# Mutating an antibody Fv against an anti-sigma factor antagonist

The target is an anti-sigma factor antagonist from Nitrospirota, possibly a single domain of it: MRIAQRTNRDAVIFEITDEFTYSTRKEFTAAVEKVKQAGCRHLILNLRLVTFIDSAGIGLIALTAQQFQIEHRTLSLVGAQGTVKQTLELANIPKMVPLYPTDEAAVARRAA

The starting binder is an antibody Fv: VH: QVQLQQSDAELVKPGASVKISCKASGYTFTRIIFHWVKQKPEQGLEWIGYIRTRNGKAKYNEKFKGKATLTADKSSSTAYMQLNSLTSEDSAVYFCKMDVLQYWGQGTTLTVSS VL: DIVMTQSQKFMSTSLGNRVSVTCKASQNVGYYLAWFQQKPGQSPKTLIYSAQFRNSGVPDRFTGSGSGTDFTLTINNVQSEDLAEYFCQQFNNFPYTFGGGTKLEIK

Folding the sequences together gives this model.
């Protein structure tokens, strides 16, 4: 896993590449905690370049979404395609975390 | 629809080998990690190991090293488990299972007649 | 090996009741735990992944809780179709060990 971080307006974007799995869980968790401590209110996970996701990866998305909801933060997913998109849908992730085609679409939602 | 279809029940003699198959459909085969699980009546479930179809690499429960060999064949979308040197202790139902989404096969009953 | 203990092998209840199936790990497994349901003569079905989250198609009356070493599967408003054996499994350390199972019976 590699996480490239950038900002778009008031959102932090994690561009995740390669695997989102059990073996990469600590790197992901540490990156999320760092942006939370820096005051992040909207985190976007860009999954366009993710080639493989396992059950731990799915669980991390779900757990992060639950934590963000409790903390009144926003989590969004963008760019999931192919098998990764199929897997997210079958795991009911869209009921917990909105999926957008692009990070522009995710950022364009109004702050409520 | 994602489905795992296992091979039929086997009746074999002690000392023989058997090869159980698990055919996957409805999901990209090279994205599957297959787990194998043993279930004996009244003794519960044991994890045997897994195989990653992407590279054919397997990880085994130490208890089953030398007993079980896991393979995968992309051309047939099928994972295999071979069990060697069978004894009555190997009589069980064997399941394949996907790692992600955790769909289970229907099970394959193995009977080793001693 | 991490030992997963389900201390009650059998539980009896009545329709509509609330039951809790417990699972204890011999070591901290974080939230890397799943719950499975196995009805007689059938293969297991995954109910809960990552200790807390329902798989698609699992009724809301099933809830998972806990982390670390102590985990609970709660079944609210028990239905006749919930007659089954329930297993936990940890995915934190090899080998990925199962609990011994809890059979739920309805009076």
């Amino acid at each position: 896993m590699r996480i490239a971080q950038r900002t778009n307006r008031d959102a932090v974007i994690f561009e995740i590449t390669d695997e989102f799995t059990y073996s990469t869980r600590k790197e992901f968790t540490a990156a999320v905690e760092k942006v939370k401590q820096a005051g992040c209110r909207h985190l976007i996970l860009n999954l366009r370049l993710v080639t493989f996701i396992d059950s731990a990866g799915i669980g991390l998305i779900a757990l992060t979404a639950q934590q963000f909801q409790i903390e009144h933060r926003t989590l969004s997913l963008v760019g999931a395609q192919g098998t990764v998109k199929q897997t997210l849908e079958l795991a009911n992730i869209p009921k917990m975390v909105p999926l957008y085609p692009t990070d522009e679409a995710a950022v364009a939602r109004r702050a409520a | 629809q994602v489905q795992l279809q296992q091979s039929d029940a086997e009746l074999v003699k002690p000392g023989a080998s058997v090869k159980i198959s698990c055919k996957a459909s409805g999901y990209t085969f090279t994205r599957i990690i297959f787990h194998w699980v043993k279930q004996k009546p009244e003794q519960g479930l044991e994890w045997i190991g897994y195989i990653r179809t992407r590279n054919g690499k397997a990880k085994y429960n130490e208890k089953f090293k030398g007993k079980a060999t896991l393979t995968a064949d992309k051309s047939s979308s099928t994972a295999y488990m071979q069990l060697n040197s069978l004894t009555s202790e190997d009589s069980a139902v064997y399941f394949c299972k996907m790692d992600v989404l955790q769909y289970w096969g229907q099970g394959t009953t193995l009977t080793v007649s001693s | 090996d991490i030992v997963m203990t389900q201390s009650q092998k059998f539980m009896s209840t009545s329709l509509g009741n609330r039951v809790s199936v417990t699972c204890k790990a011999s070591q901290n497994v974080g939230y890397y735990l799943a719950w499975f349901q196995q009805k007689p003569g059938q293969s297991p079905k995954t109910l809960i992944y990552s200790a807390q989250f329902r798989n698609s198609g699992v009724p809301d009356r099933f809830t998972g809780s806990g982390s670390g070493t102590d985990f609970t599967l709660t079944i609210n408003n028990v239905q006749s179709e919930d007659l089954a054996e329930y297993f936990c499994q940890q995915f934190n350390n090899f080998p990925y060990t199962f609990g011994g199972g809890t059979k739920l019976e309805i009076k």

The site spans helical target residues, including Ser55 to Gln66 and Thr83 to Ala91, and loops carrying Glu19, Tyr22 and Thr51 to Asp54. The heavy chain faces the target's Glu19, Phe52, Asp54, Thr83 and Thr87. The light chain covers its Tyr22 and the helix bearing Gly59, Ala62 and Leu63.

Numbering runs sequentially along each chain, without an antibody numbering scheme. All structures and outcomes here are computed, and none is measured. Each mutant is made from and compared with the current lead, initially the starting Fv.

## 1. Light-chain Phe91Ser

Light-chain Phe91Ser leaves the modelled likelihood of binding about the same. This CDR-L3 position only grazes target Tyr22, whether it holds a large ring or a small polar group. The ring apparently contributes little to the interface, and the starting Fv remains the lead.

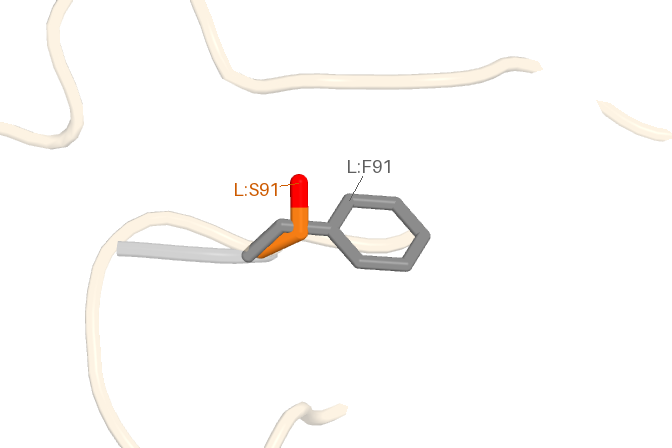
Light-chain Phe91Ser, with the old side chain gray and the new one orange; target residues, blue in these close-ups, are too distant to be drawn here. Throughout, dashed lines are the polar contacts of just the one model drawn; some don't hold up in repeat predictions, and the text doesn't count them.

## 2. Heavy-chain Asp99Tyr + light-chain Tyr49Phe

With heavy-chain Asp99Tyr + light-chain Tyr49Phe, the Fv is far less likely to bind, by the model. In the lead, heavy-chain Asp99 hydrogen-bonds to the backbone and side chain of target Ser55. Light-chain Tyr49 lies against target Ile58 and Gly59 and hydrogen-bonds to the backbone of target Ala91.

The mutant has no reliable placement on the target. Losing the carboxylate, adding bulk or removing the light-chain hydroxyl could each be responsible. The pair is dropped.

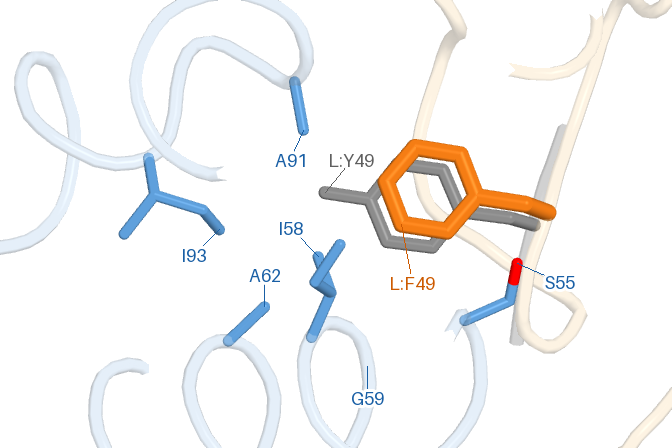
Light-chain Tyr49Phe near target Ile58, Gly59 and Ala91.

## 3. Heavy-chain Gly26Leu + light-chain Phe53Arg

The model rates heavy-chain Gly26Leu + light-chain Phe53Arg far less likely to bind. The heavy-chain Gly26 backbone normally hydrogen-bonds to target Gln86, while light-chain Phe53 rests on target Ala62, Leu63, Gln66 and Met96.

No convincing complex emerges. Leucine may disfavor a backbone shape that glycine allows, and arginine puts a charge on a mostly nonpolar patch, but the two effects cannot be separated. Neither mutation is kept.

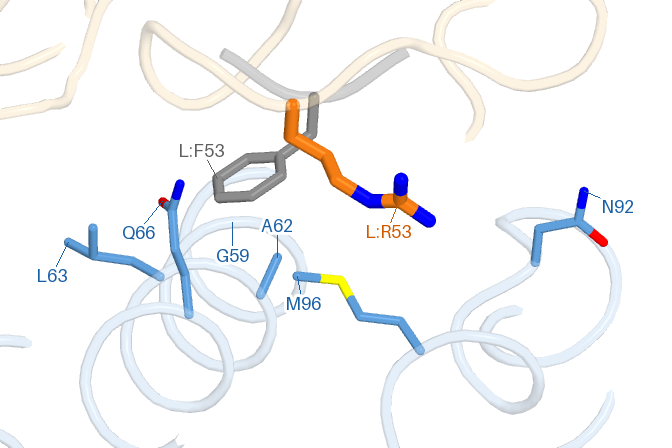
Light-chain Phe53Arg beside target Ala62, Leu63, Gln66 and Met96.

## 4. Heavy-chain Thr28Pro

Heavy-chain Thr28Pro makes binding less likely, by the model. The threonine in CDR-H1 hydrogen-bonds to target Thr83, whereas proline only leans against it. Proline also restricts the backbone and removes its amide hydrogen, which may suit this loop poorly. The lead keeps threonine.

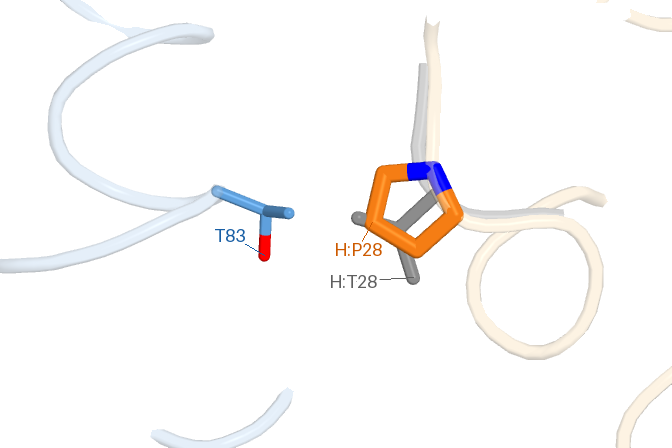
Heavy-chain Thr28Pro next to target Thr83.

## 5. Heavy-chain Arg54Ser

The predicted chance of binding is essentially unchanged by heavy-chain Arg54Ser. The CDR-H2 arginine forms a salt bridge with target Glu19, and the short serine makes no lasting target contact. Water competes for exposed charges, which may explain why this bridge seems dispensable. Arginine stays.

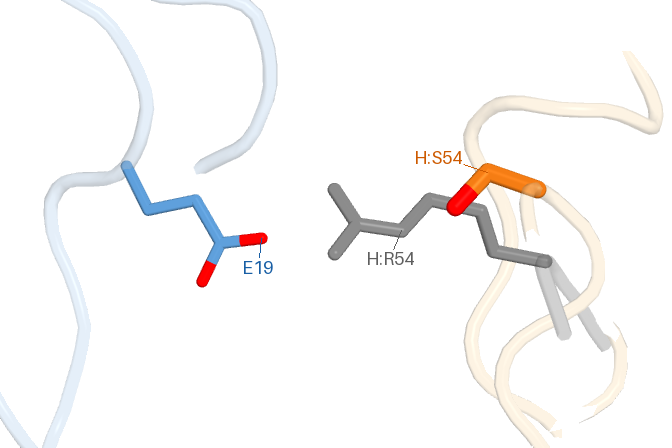
Heavy-chain Arg54Ser with target Glu19.

## 6. Light-chain Phe53Tyr

Light-chain Phe53Tyr is far less likely to bind, by the model, although it adds only a hydroxyl. The tyrosine still lies on target Ala62 and Met96 and now hydrogen-bonds to target Gln66, but it loses the packing against target Leu63. The patch seems to favor a wholly nonpolar ring, and the new bond does not compensate. Phenylalanine is retained.

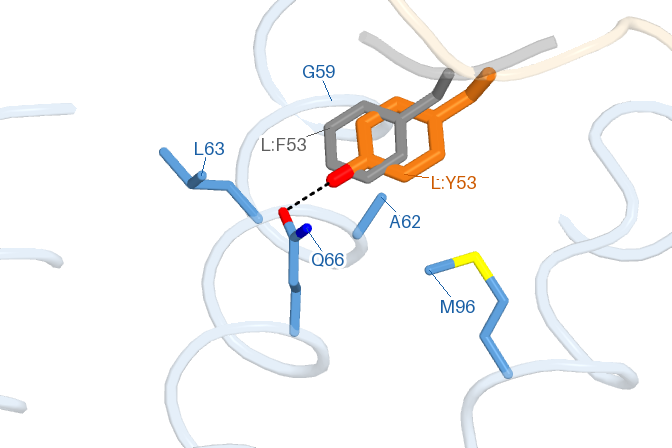
Light-chain Phe53Tyr among target Ala62, Leu63, Gln66 and Met96.

## 7. Heavy-chain Thr28Ser

Heavy-chain Thr28Ser is more likely to bind, by the model, and becomes the current lead. Serine gives up the hydrogen bond to target Thr83 and only brushes that residue, so the contacts do not explain the gain. They do suggest that proline's setback came from something other than losing this bond, perhaps its constraint on the loop.

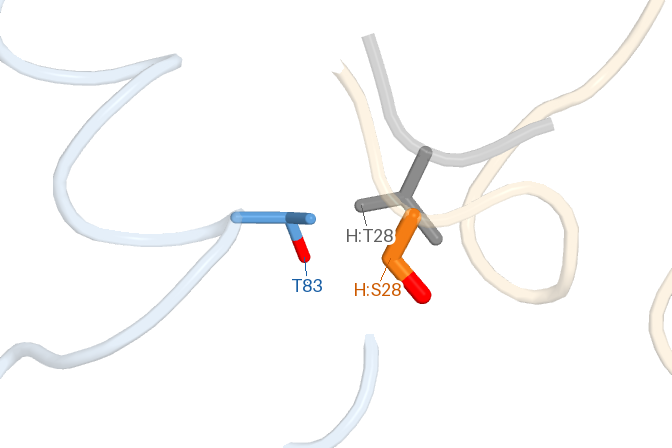
Heavy-chain Thr28Ser next to target Thr83.

## 8. Light-chain Gln52Leu

Under light-chain Gln52Leu, the model finds binding less likely. The CDR-L2 glutamine hydrogen-bonds to target Gln66. Leucine cannot do so and makes only glancing contact with target Leu63 and Gln66, so a polar partnership seems to be traded for very little burial. Light-chain Tyr32 picks up packing on target Arg25, but that is not enough, and the mutation is discarded.

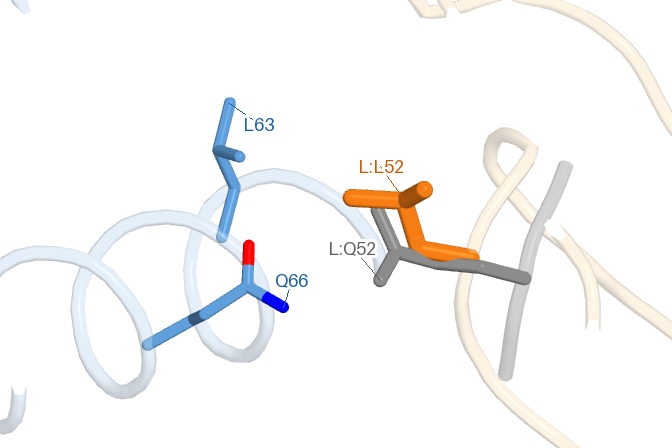
Light-chain Gln52Leu facing target Leu63 and Gln66.

## 9. Light-chain Phe53Glu

Light-chain Phe53Glu makes the Fv far less likely to bind, by the model. In the current lead, the ring covers target Ala62, Leu63 and Met96. With glutamate, the binding pose becomes uncertain. A carboxylate is costly to strip of water and these residues offer it no countercharge, so the result fits the nonpolar preference inferred from tyrosine. The lead stands.

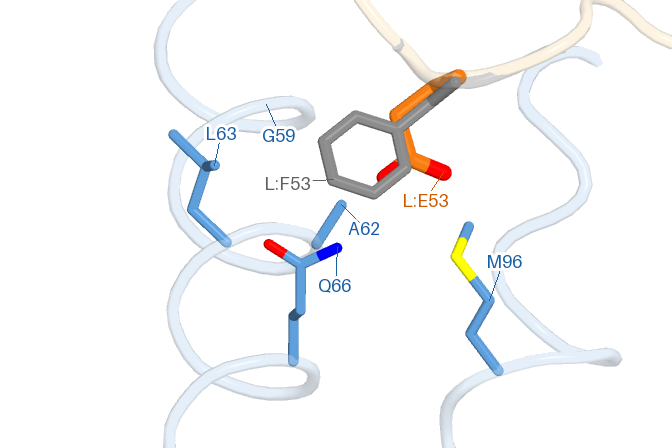
Light-chain Phe53Glu, laid onto the earlier design's pose, with target Ala62, Leu63 and Met96.

## 10. Heavy-chain Arg52Lys + light-chain Ser50Leu

Predicted binding is far less likely for heavy-chain Arg52Lys + light-chain Ser50Leu. In the current lead, heavy-chain Arg52 forms a salt bridge with target Glu19; lysine instead lies against target Phe52. Light-chain Ser50 only skims target Ser55 and Gly59, while leucine presses on that glycine.

Other contacts shift too. Light-chain Asn92 gains a backbone hydrogen bond to target Arg25, and light-chain Phe94 meets target Tyr22. However, heavy-chain Gly26 loses its bond to target Gln86, and light-chain Tyr32 and Tyr49 come away from target Tyr22 and Gly59, respectively. Leucine may crowd the helix, or the lost salt bridge may matter. The pair is set aside.

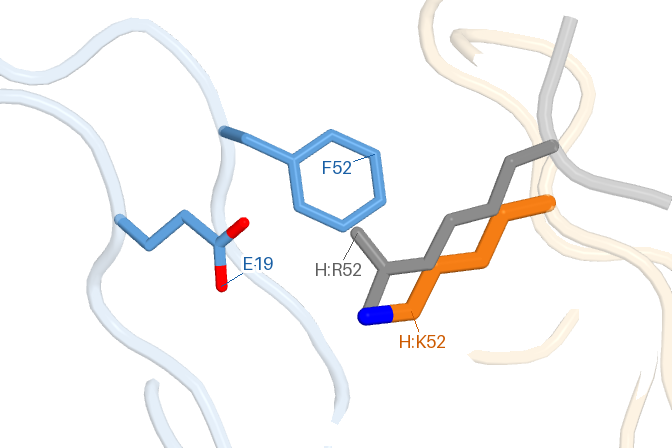
Heavy-chain Arg52Lys with target Glu19 and Phe52.

## 11. Heavy-chain Gln102Gly + light-chain Phe53Arg

Heavy-chain Gln102Gly + light-chain Phe53Arg comes out far less likely to bind, by the model. In the lead, heavy-chain Gln102 hydrogen-bonds to target Thr87 and touches target Leu90. Glycine removes that side chain, while arginine again replaces the light-chain ring covering target Ala62, Leu63 and Met96.

The mutant cannot be placed with confidence and is dropped. Losing the ring may be enough to explain this, so the value of the glutamine remains open.

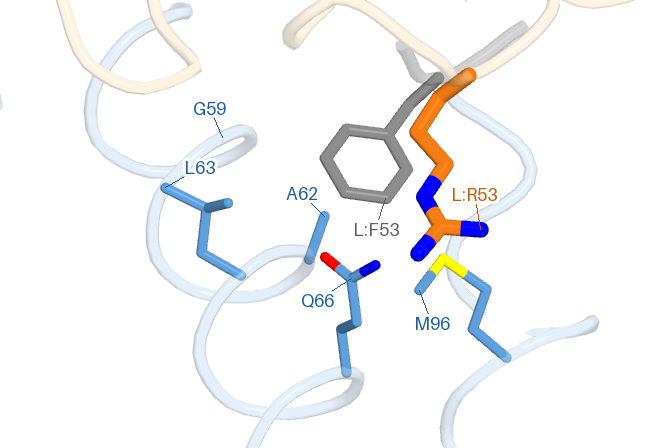
Light-chain Phe53Arg near target Ala62, Leu63 and Met96.

## 12. Heavy-chain Arg31Lys

Heavy-chain Arg31Lys is about as likely to bind as the lead, by the model. Both CDR-H1 side chains hydrogen-bond to the backbone of target Thr51 and rest on target Thr83, although lysine loses the packing against target Thr51. A long chain with a donor at its tip apparently serves either way. Arginine remains.

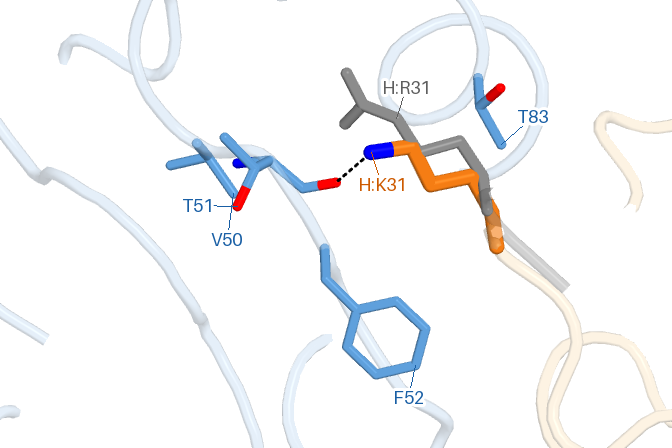
Heavy-chain Arg31Lys among target Thr51, Phe52 and Thr83.

## 13. Heavy-chain Val100Pro

By the model, heavy-chain Val100Pro is more likely to bind, and it takes over as the current lead. In the preceding lead, this CDR-H3 valine touches target Ser55 and hydrogen-bonds to it through the backbone. Proline sits against target Asp54 and Thr87 instead.

Heavy-chain Gln102 now hydrogen-bonds to target Ser55, heavy-chain Ser28 settles against target Thr83, and light-chain Tyr32 packs against target Arg25. Proline may hold the short loop in a shape that seats the whole Fv better.

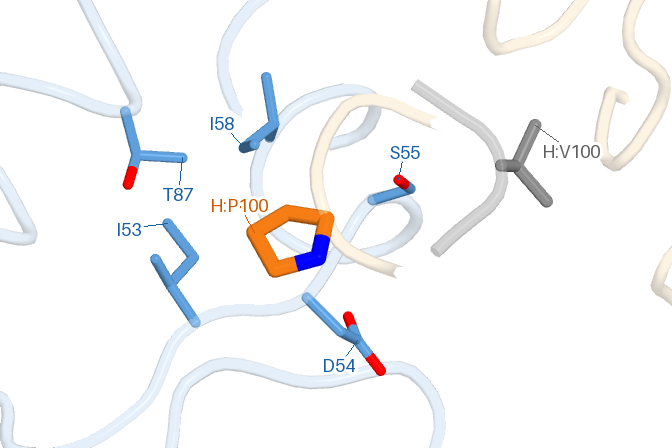
Heavy-chain Val100Pro, with the old binder laid onto the new pose, near target Asp54, Ser55 and Thr87.

## 14. Heavy-chain Ser28Asp + light-chain Asn55Tyr

Heavy-chain Ser28Asp + light-chain Asn55Tyr raises the modelled likelihood of binding, and both mutations are carried forward. The heavy-chain aspartate rests on target Thr83, as serine did. Light-chain Asn55 has only faint contact with target Leu90, Ala91 and Asn92, whereas tyrosine lies on target Ala91 and makes a backbone hydrogen bond to target Asn92.

Heavy-chain Leu101 loses its own packing on target Ala91. The larger ring plausibly covers this helix end better, but neither mutation is tested alone, so the credit belongs to the pair.

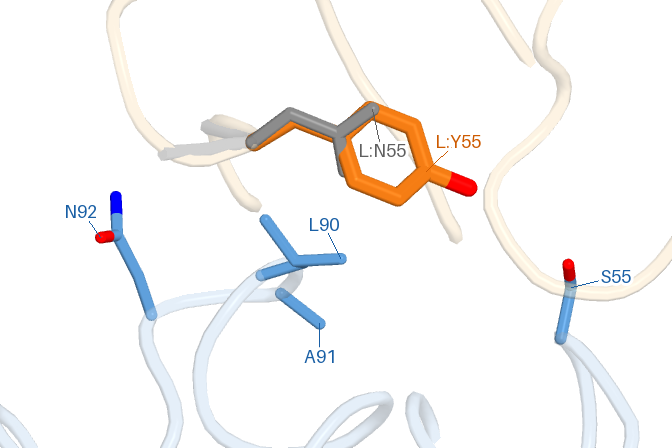
Light-chain Asn55Tyr beside target Leu90, Ala91 and Asn92.

## 15. Heavy-chain Ile33Tyr

The model sees no real difference in the chance of binding with heavy-chain Ile33Tyr. Isoleucine and tyrosine both lie against target Phe52 from CDR-H1. That ring seems to accept an aliphatic or an aromatic neighbor, and the added hydroxyl finds no target partner. The lead keeps isoleucine.

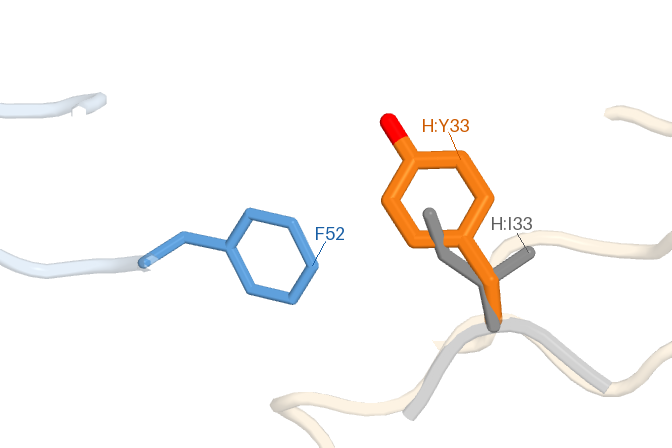
Heavy-chain Ile33Tyr against target Phe52.

## 16. Heavy-chain Asp99Tyr + light-chain Phe53Ser

The mutant heavy-chain Asp99Tyr + light-chain Phe53Ser is far less likely to bind, by the model. Heavy-chain Asp99 sits against the like-charged target Asp54 while hydrogen-bonding to target Ser55. Tyrosine removes that possible repulsion, but also the carboxylate that makes the bonds. Serine is too small and polar to replace the light-chain ring on target Ala62, Leu63 and Met96.

No dependable pose results, and the pair is dropped. Because heavy-chain Asp99Tyr appears only in pairs, its own cost is unknown.

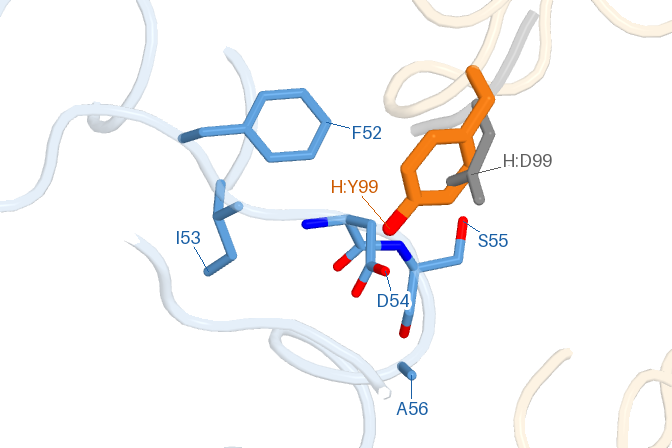
Heavy-chain Asp99Tyr, laid onto the earlier design's pose, near target Phe52, Asp54 and Ser55.

## 17. Heavy-chain Arg31Trp

Heavy-chain Arg31Trp leaves the Fv roughly as likely to bind as before, by the model. Tryptophan keeps arginine's packing on target Thr51, Phe52 and Thr83 and extends it to target Ile53 and Val84, but loses the hydrogen bond to the target Thr51 backbone.

Heavy-chain Leu101 regains target Ala91. Meanwhile, heavy-chain Arg54 loses a hydrogen bond to target Thr51, and light-chain Arg54 and Tyr55 lose backbone bonds to target Asn92. Extra burial and lost polar contacts appear to cancel, and the lead is unchanged.

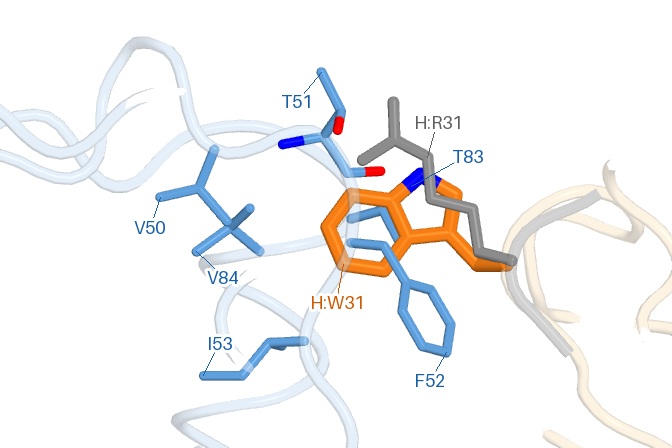
Heavy-chain Arg31Trp among target Thr51, Phe52, Ile53, Thr83 and Val84.

## The final design

The best design overall is mutant 14: VH: QVQLQQSDAELVKPGASVKISCKASGYDFTRIIFHWVKQKPEQGLEWIGYIRTRNGKAKYNEKFKGKATLTADKSSSTAYMQLNSLTSEDSAVYFCKMDPLQYWGQGTTLTVSS VL: DIVMTQSQKFMSTSLGNRVSVTCKASQNVGYYLAWFQQKPGQSPKTLIYSAQFRYSGVPDRFTGSGSGTDFTLTINNVQSEDLAEYFCQQFNNFPYTFGGGTKLEIK

It differs from the start by heavy-chain Thr28Asp (by way of serine) + heavy-chain Val100Pro + light-chain Asn55Tyr. The model places it confidently and finds it far more likely to bind than the starting Fv.

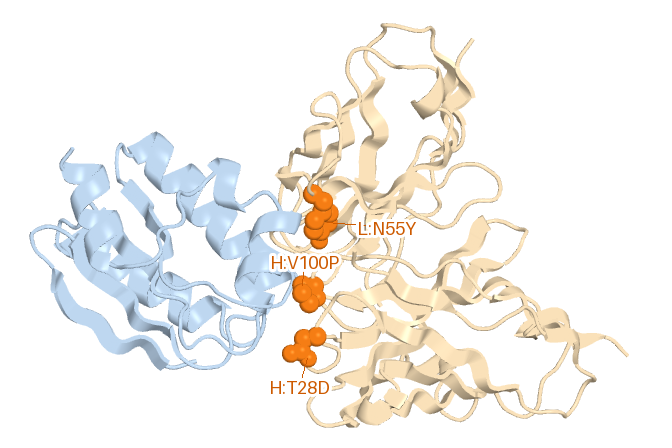
The whole final complex, with the target pale blue, the binder pale orange and the side chains that differ from the start as orange spheres.

## What this target wants from a binder

The predictions most clearly favor a nonpolar ring, light-chain Phe53, over target Ala62, Leu63 and Met96. Beside it, they favor a hydrogen-bonding partner for target Gln66, supplied by light-chain Gln52. Near target Asp54 and Thr87, they prefer a compact, rigid proline at heavy-chain 100. Near target Thr83, heavy-chain 28 does well with a small polar residue. Aspartate there is supported only together with light-chain Tyr55, whose ring covers target Ala91.

Several other contacts are worth preserving, though their evidence comes only from paired mutations. Heavy-chain Asp99 hydrogen-bonds to target Ser55, heavy-chain Arg52 pairs with target Glu19, and the heavy-chain Gly26 backbone meets target Gln86. Light-chain Tyr49 spans target Ile58, Gly59 and Ala91, with the small light-chain Ser50 alongside.

Heavy-chain 31, 33 and 54 and light-chain 91 tolerate the substitutions tried, without predicted gain. The model argues against a charge or even an added hydroxyl at light-chain 53, leucine at light-chain 52 and proline at heavy-chain 28.